# Designing a minibinder for ribosomal protein L38

The target is 60S ribosomal protein L38 from Mucoromycota.

Target sequence: MEFDWCPSAKGLKTEPSNEYQGTIEPKQVQDIKQFLEIARRKDAKSGRIKKKGSQTKFKVRCSRYLYTLVINDAAKAEKLKQSLPPTLLIETIKN

Starting binder: MEELFAYITQIIEADSVKEARRLLRRAERAAAKMPPSELIEAVRMFWHNVVVMMEGNPAQPGDEDDRPPTFKQVKKMGRRNFKNLRAWVAANQ

A model of the two together, with the target as the first chain:
Amino acid sequence: MEFDWCPSAKGLKTEPSNEYQGTIEPKQVQDIKQFLEIARRKDAKSGRIKKKGSQTKFKVRCSRYLYTLVINDAAKAEKLKQSLPPTLLIETIKN
Amino acid sequence: MEELFAYITQIIEADSVKEARRLLRRAERAAAKMPPSELIEAVRMFWHNVVVMMEGNPAQPGDEDDRPPTFKQVKKMGRRNFKNLRAWVAANQ
């Protein structure tokens, strides 16, 4: 029995059976400088940028947390996008 | 450096996670023959991130924006972001 995941346990912690162990918990960050420090960590793997109106959400996935930063200033959002490390797999989503 | 970039291309274009993992092991051996540098470490981080994303992602609670990319989407992300990595490496050699 290699797999003891129960599909009916929605809304509870996931219990994965491979390298991505434990729960991936959302965590909001309010400071752009702090977010950049997080994005430069060695455990930062990928990111997602979604623009919706004047608001831009940045998400960076690390080993434990999915860090989220919300920016309401398009110019600041563009500067942050340009500052992200080249090692991250970034997905940009419009709408 | 072009040898390592060739491994990135091969990993991105792999037809399965199994093939990508095989290529990753070969890429790591090739990188290990070179003197350590910040540029080589960045390339290694990049191809590890590609393979990790190909292996799949844990589910995210309650936010559709957090759905993991598919294998095909990871390949597309890899191709796009590889251009940025190449430019960064060229600027920092």

All structures and outcomes here are computed, not measured by experiment.

1. Binder Asp65 forms a salt bridge with target Lys50, the backbones of Asp65 and Arg67 hydrogen-bond to target Arg48, and Leu85 rests on target Pro86. What is your call on D65E+R67L+L85A: keep or cut? Cut; predicted binding is far worse. The variant has no reliable placement, so the contacts cannot identify a culprit.

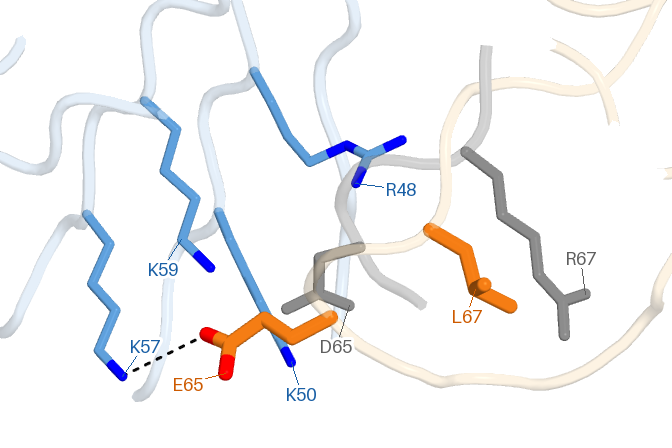
D65E and R67L near target Arg48, Lys50, Lys57 and Lys59, with old side chains gray, new ones orange and target residues blue. Here and below, any dashes link polar atoms that lie close in one sampled model; the text follows the consensus of the predictions, so the two can differ.

2. Binder Phe46 and Val50 share target Leu89, Phe46 also meets target Thr87, and Pro69 grazes target Arg48. Does F46Q+V50F+P69A compromise binding? Yes, severely, by prediction, and no dependable pose emerges. Making one of Leu89's partners polar and the other bulky may spoil a hydrophobic fit.

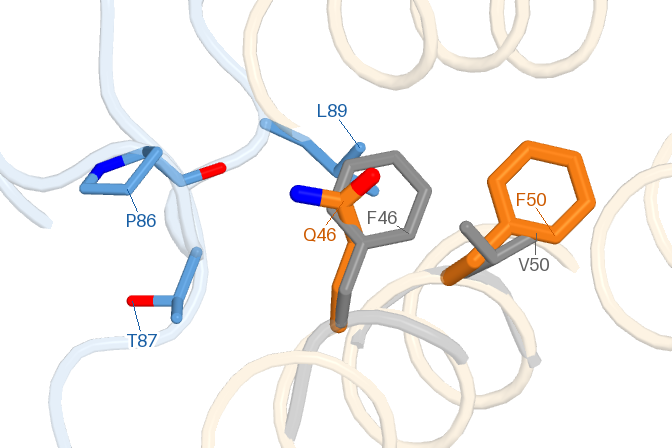
F46Q and V50F overlaid on the earlier pose, near target Pro86, Thr87 and Leu89.

3. Binder Leu23 and Ala27 have no steady target contact, and Arg80 only brushes target Thr92. Does L23I+A27L+R80I leave binding intact? No, it is predicted to impair it greatly. The placement becomes uncertain, which these sparse contacts do not explain.

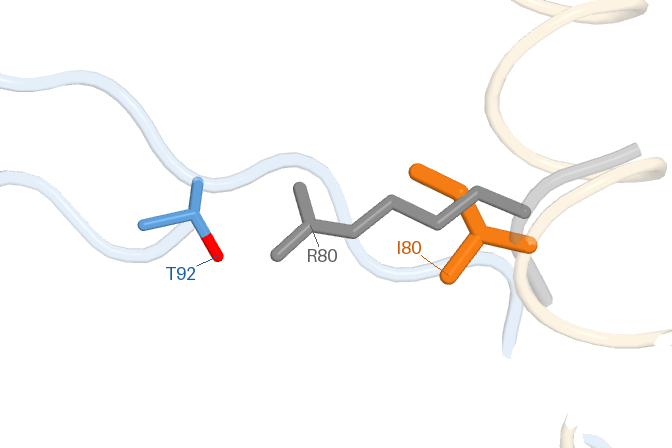
R80I overlaid on the earlier pose, beside target Thr92.

4. Binder Glu38, Glu55 and Gly62 make no lasting contact with the target. Does E38R+E55A+G62M help or hurt? It is predicted to help greatly, and this becomes the working design. Arg38 meets target Pro7, Ala55 grazes target Asn18, and Met62 lies against target Thr23 and Pro26. The pose shifts, bringing the binder's second helix to target Glu15 and Pro16. The broader interface probably explains the gain, though no substitution can be credited alone.

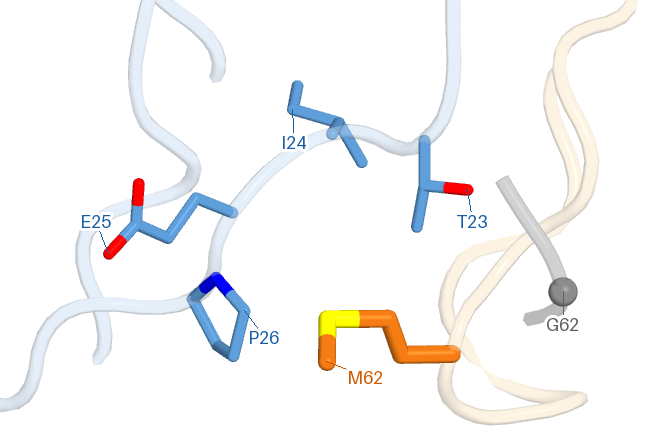
G62M beside target Thr23, Ile24, Glu25 and Pro26.

5. Binder Met45 now nestles among target Trp5, Pro7, Ser8, Ala9 and Thr87. Asp66 pairs with target Lys59, and Trp88 covers target Trp5 and Pro86. Should M45Q+D66A+W88F bind worse than the working design? Yes, it should. Gln45 hydrogen-bonds to the backbone of target Lys42, but it and Phe88 both lose Trp5, and the Lys59 salt bridge goes. One polar bond seems poor compensation for that nonpolar packing.

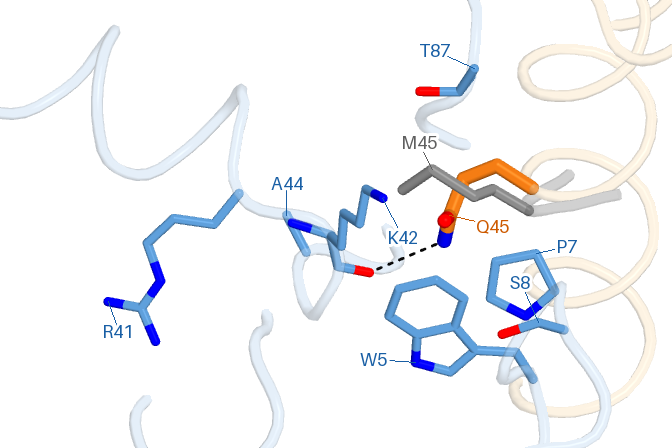
M45Q among target Trp5, Pro7, Ser8, Arg41, Lys42, Ala44 and Thr87.

6. Binder Arg25 forms a salt bridge with target Glu15, Met45 sits by target Trp5 and Pro7, and Arg80 has no steady partner. Suppose R25K+M45E+R80D were introduced: what would happen? Binding would probably weaken sharply. The pose moves, Lys25 misses Glu15, and Glu45 retains only target Thr87. A charge likely suits methionine's largely nonpolar site poorly.

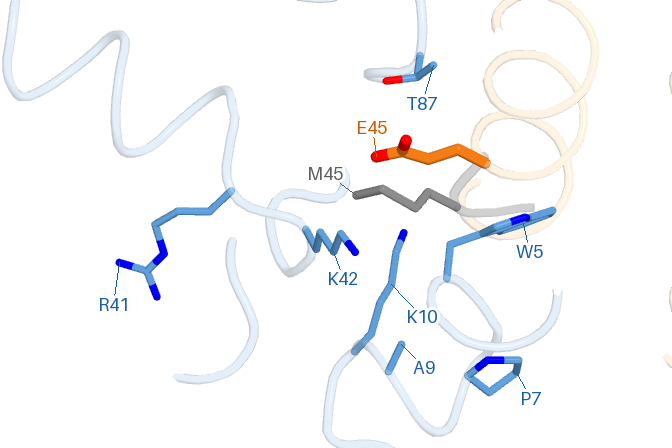
M45E near target Trp5, Pro7, Ala9, Lys10, Arg41, Lys42 and Thr87.

7. Binder Ala59 touches target Tyr20 and Gly22, Asp65 pairs with target Lys50, and Leu85 meets target Pro86. Keep or cut A59E+D65K+L85A? Cut; predicted binding falls steeply, with no trustworthy pose. Lys65 could repel the target's lysines, but variant 1 fared similarly with an acid there, and both share L85A.

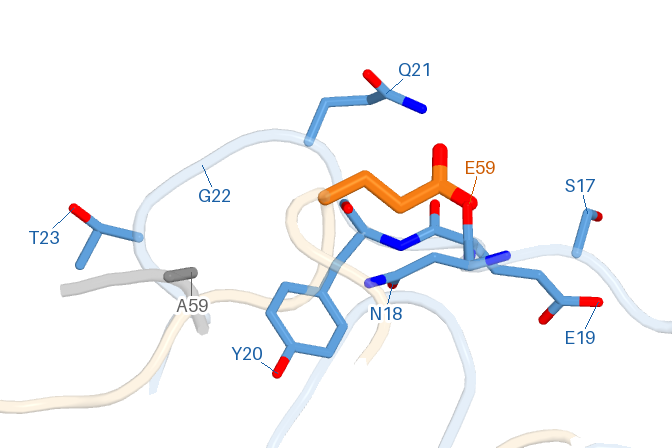
A59E overlaid on the earlier pose, beside target Ser17 through Thr23.

8. Binder Arg21 and Glu41 hydrogen-bond to the backbones of target Pro16 and Ala9, respectively, while Asp66 pairs with target Lys59. Does R21K+E41D+D66I compromise binding? No, the prediction about matches the working design, which stays. Lys21 touches Pro16, Asp41 preserves the Ala9 bond, and Ile66 meets target Leu66 and bonds through its backbone to target Arg61. These contacts may offset the salt bridges lost at binder positions 65 and 66.

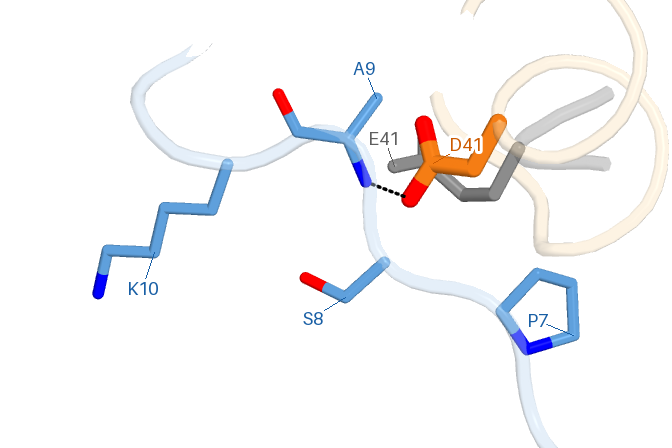
E41D beside target Pro7, Ser8, Ala9 and Lys10.

9. Binder Arg38 and Met45 both touch target Pro7, and Pro68 skims target Arg48. Does R38M+M45Q+P68K leave binding intact? No, modelled binding weakens. Met38 and Lys68 find no partners, Gln45 again turns to target Lys42, and the shifted binder loses target Glu15 and Pro16. Met45 may help hold the target's N-terminal stretch against the binder.

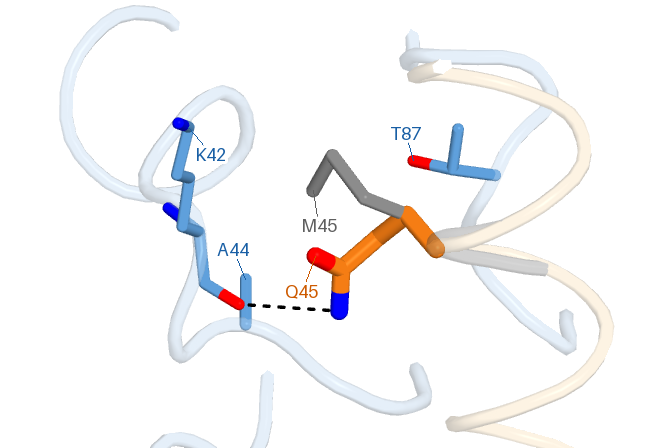
M45Q, with the old binder overlaid on the new pose, near target Lys42, Ala44 and Thr87.

10. Binder Ala55 and Asn57 lie by target Asn18, while Met77 spans target Leu89 and Glu91. Does A55R+N57M+M77K help or hurt? It hurts badly in the prediction, leaving the pose unresolved. Lysine might pair with Glu91 but would cover Leu89 poorly, and Arg55 may crowd its neighbours; both explanations are tentative.

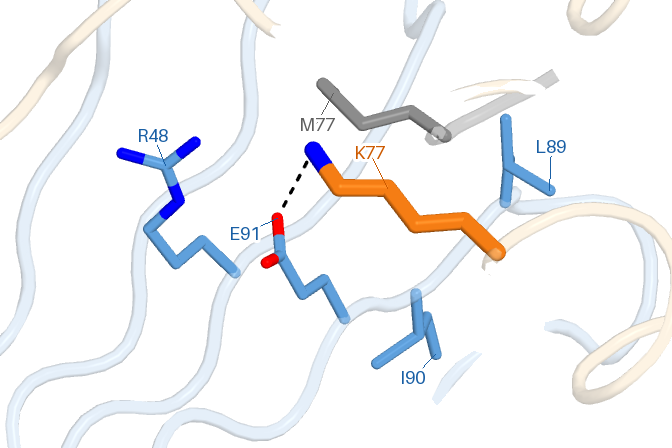
M77K near target Arg48, Leu89, Ile90 and Glu91.

11. Binder Leu24 rests on target Pro16, Arg44 on target Ala9, and Asp66 pairs with target Lys59. Would you expect L24V+R44H+D66N to bind worse? Yes, it is expected to. Val24 and His44 lose their contacts as the pose shifts, while Asn66 keeps a hydrogen bond to Lys59. Since variant 8 tolerated losing Asp66, the shorter reach at 24 and 44 is the likelier cause.

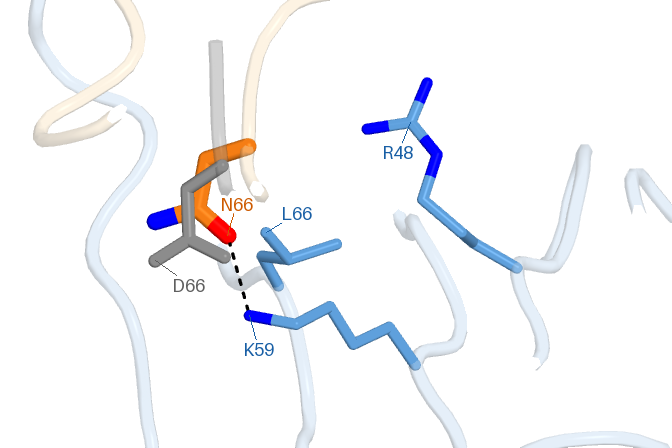
D66N near target Arg48, Lys59 and Leu66.

12. Binder Met45 lies against target Trp5 and its neighbours, Val51 against target Pro16, and Met62 against target Thr23 and Pro26. What would M45A+V51I+M62L do? Predicted binding drops sharply. The binder moves, Ala45 keeps only target Thr87, Ile51 loses Pro16, and Leu62 touches target Pro26 and Leu66. Alanine is nonpolar but small, so position 45 probably needs length too.

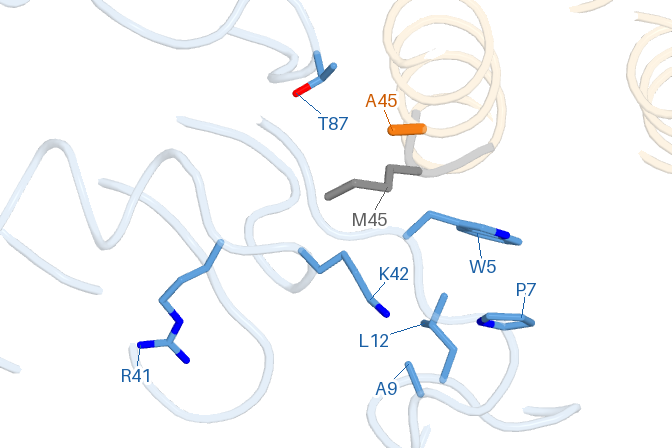
M45A among target Trp5, Pro7, Ala9, Leu12, Arg41, Lys42 and Thr87.

13. Binder Leu24 touches target Pro16, while Gly56 and Asn84 only graze target Asn18 and Pro86, respectively. What is your call on L24Y+G56Y+N84R? Keep; predicted binding improves, making this the working design. Tyr24 retains Pro16 and hydrogen-bonds to the backbone of target Lys13. Tyr56 lies against and bonds to target Arg61, and Arg84 bonds to the backbone of target Leu84, Pro85 and Leu88. Larger side chains with polar tips appear to bridge gaps.

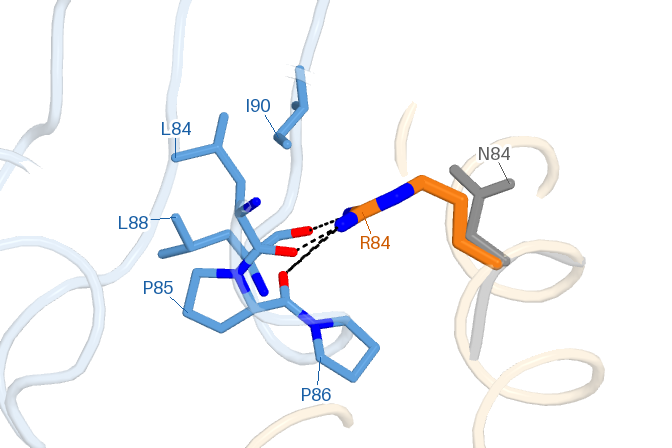
N84R beside target Leu84, Pro85, Pro86, Leu88 and Ile90.

14. Binder Met62 now just brushes target Ile24 and Arg61. Met77 and Asn81 touch target Leu89, and Asn81 hydrogen-bonds to the backbone of target Ile90. Does M62G+M77L+N81V compromise binding? Yes, the prediction is weaker. Gly62 touches nothing, Leu77 keeps only target Glu91, and Val81 keeps only Leu89. Valine's side chain cannot hydrogen-bond to this target strand, which plausibly contributes.

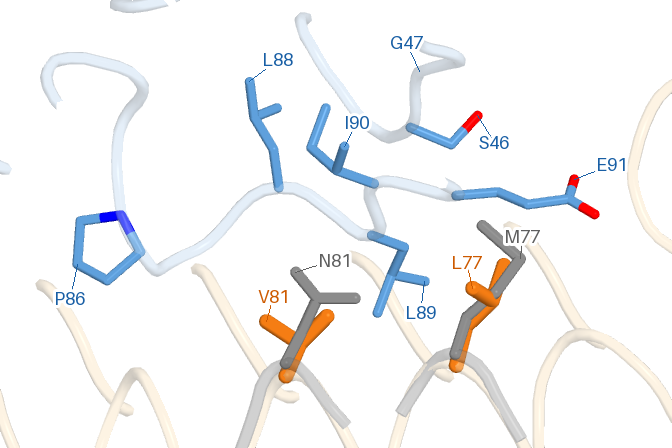
N81V and M77L near target Ser46, Gly47, Pro86 and Leu88 through Glu91.

15. Binder Tyr56 engages target Arg61, Pro58 has no steady contact, and Trp88 covers target Trp5 and Pro86. Does Y56A+P58L+W88F leave binding intact? No, computed binding declines. Ala56 touches target Tyr20 but loses Arg61, and Leu58 skims target Gln21. Phe88 keeps both partners and adds target Phe3, so suspicion falls more on the missing tyrosine.

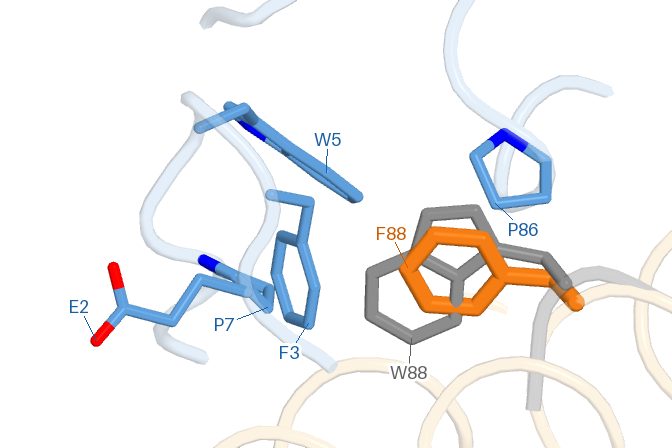
W88F near target Glu2, Phe3, Trp5, Pro7 and Pro86.

16. Binder Arg21 hovers by target Glu15, Pro16 and Ser17, Pro68 touches target Arg61, and Arg84 bonds to the target backbone. Does R21E+P68V+R84N help or hurt? It is predicted to help, and becomes the working design. Glu21 hydrogen-bonds to Ser17, Val68 grazes Arg61, and Asn84 loses contact. Binder His48 and Asn49 gain bonds to target Lys45. These new bonds may outweigh the losses, and Arg84 appears dispensable.

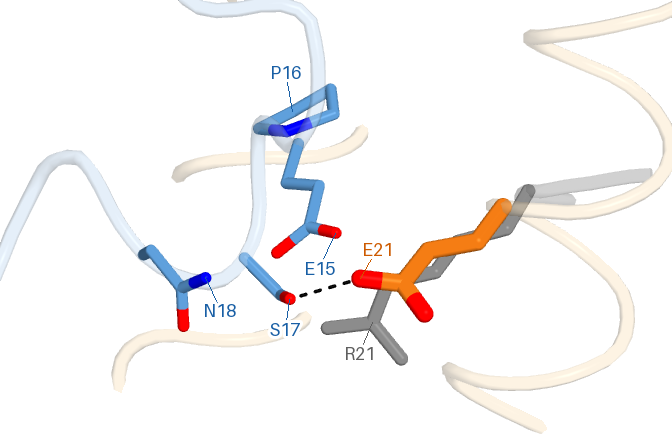
R21E beside target Glu15, Pro16, Ser17 and Asn18.

17. Binder Tyr24 rests on target Pro16, and Val68 skims target Arg61. Tyr56 now lies among target Tyr20, Gln21, Ile24 and Arg61, bonding to the backbone of target Gly22. Should Y24L+Y56A+V68P bind worse? Yes, by prediction. Leu24 and Pro68 both add contacts, but Ala56 retains only Tyr20, and the bonds to target Lys45 vanish. As in variant 15, alanine seems too small for this site.

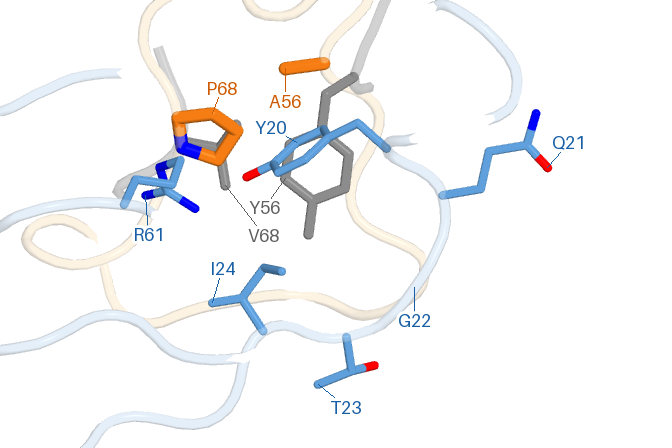
Y56A and V68P near target Tyr20 through Ile24 and Arg61.

18. Binder Arg44 touches target Ala9, Phe46 meets target Thr87 and Leu89, and Val52 fits among target Pro16, Glu19, Tyr20 and Lys45. Suppose R44N+F46Y+V52L were introduced: what would follow? Binding would likely be far weaker. Tyr46 keeps its partners, but the pose shifts, Asn44 loses Ala9, and Leu52 retains only Lys45. Leucine may overfill valine's niche, and asparagine may lack arginine's reach.

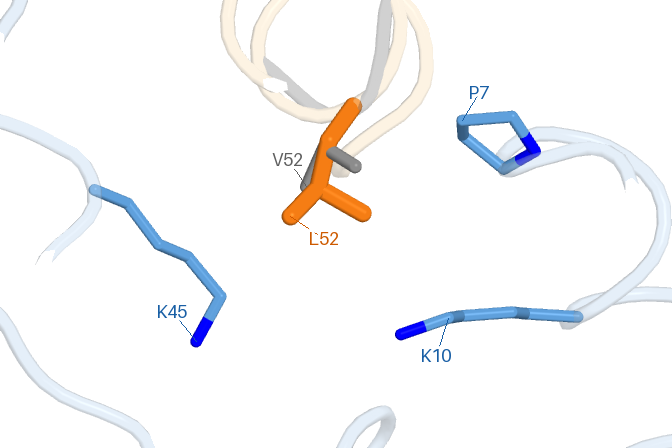
V52L, with the old binder overlaid on the new pose, near target Pro7, Lys10 and Lys45.

The best design is variant 16, which carries R21E+L24Y+E38R+E55A+G56Y+G62M+P68V relative to the start. It has a confidently modelled interface and is predicted to bind far better.

Final binder: MEELFAYITQIIEADSVKEAERLYRRAERAAAKMPPSRLIEAVRMFWHNVVVMMAYNPAQPMDEDDRVPTFKQVKKMGRRNFKNLRAWVAANQ

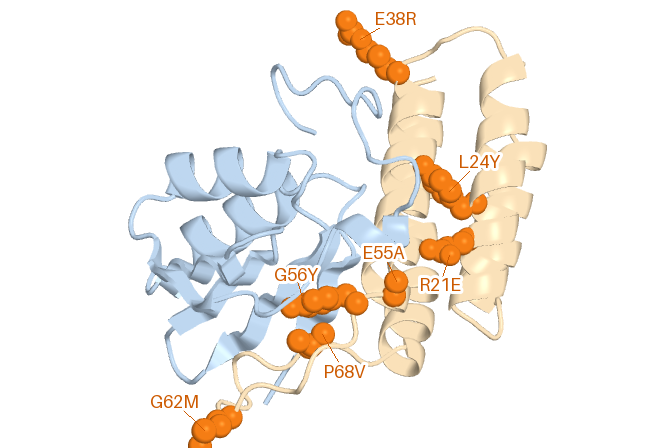
The final complex, with the target pale blue, the binder pale orange and side chains that differ from the start as orange spheres.

The predictions favor a binder whose third helix carries the interface, although no substitution was tested alone. They favor a long nonpolar Met45 against target Trp5 and Pro7, hydrophobic Phe46, Val50, Met53 and Met77 around target Leu89, and a compact Val52 by target Pro16 and Tyr20. Large side chains extend this core: Tyr56 between target Tyr20 and Arg61, Tyr24 on target Pro16, and Arg38 and Arg44 along the target's N-terminal loop. Leu85 and Trp88 cover target Pro86.

The favored polar contacts join binder Glu21 to target Ser17, His48 and Asn49 to target Lys45, and Asn81 to the backbone of target Ile90. Binder Asp65 faces target Lys50, Lys57 and Lys59, while Asp66 appears more replaceable. The predictions argue against polar or tiny residues at binder position 45, alanine at 56, shorter side chains at 44, and extra bulk at 50 through 52.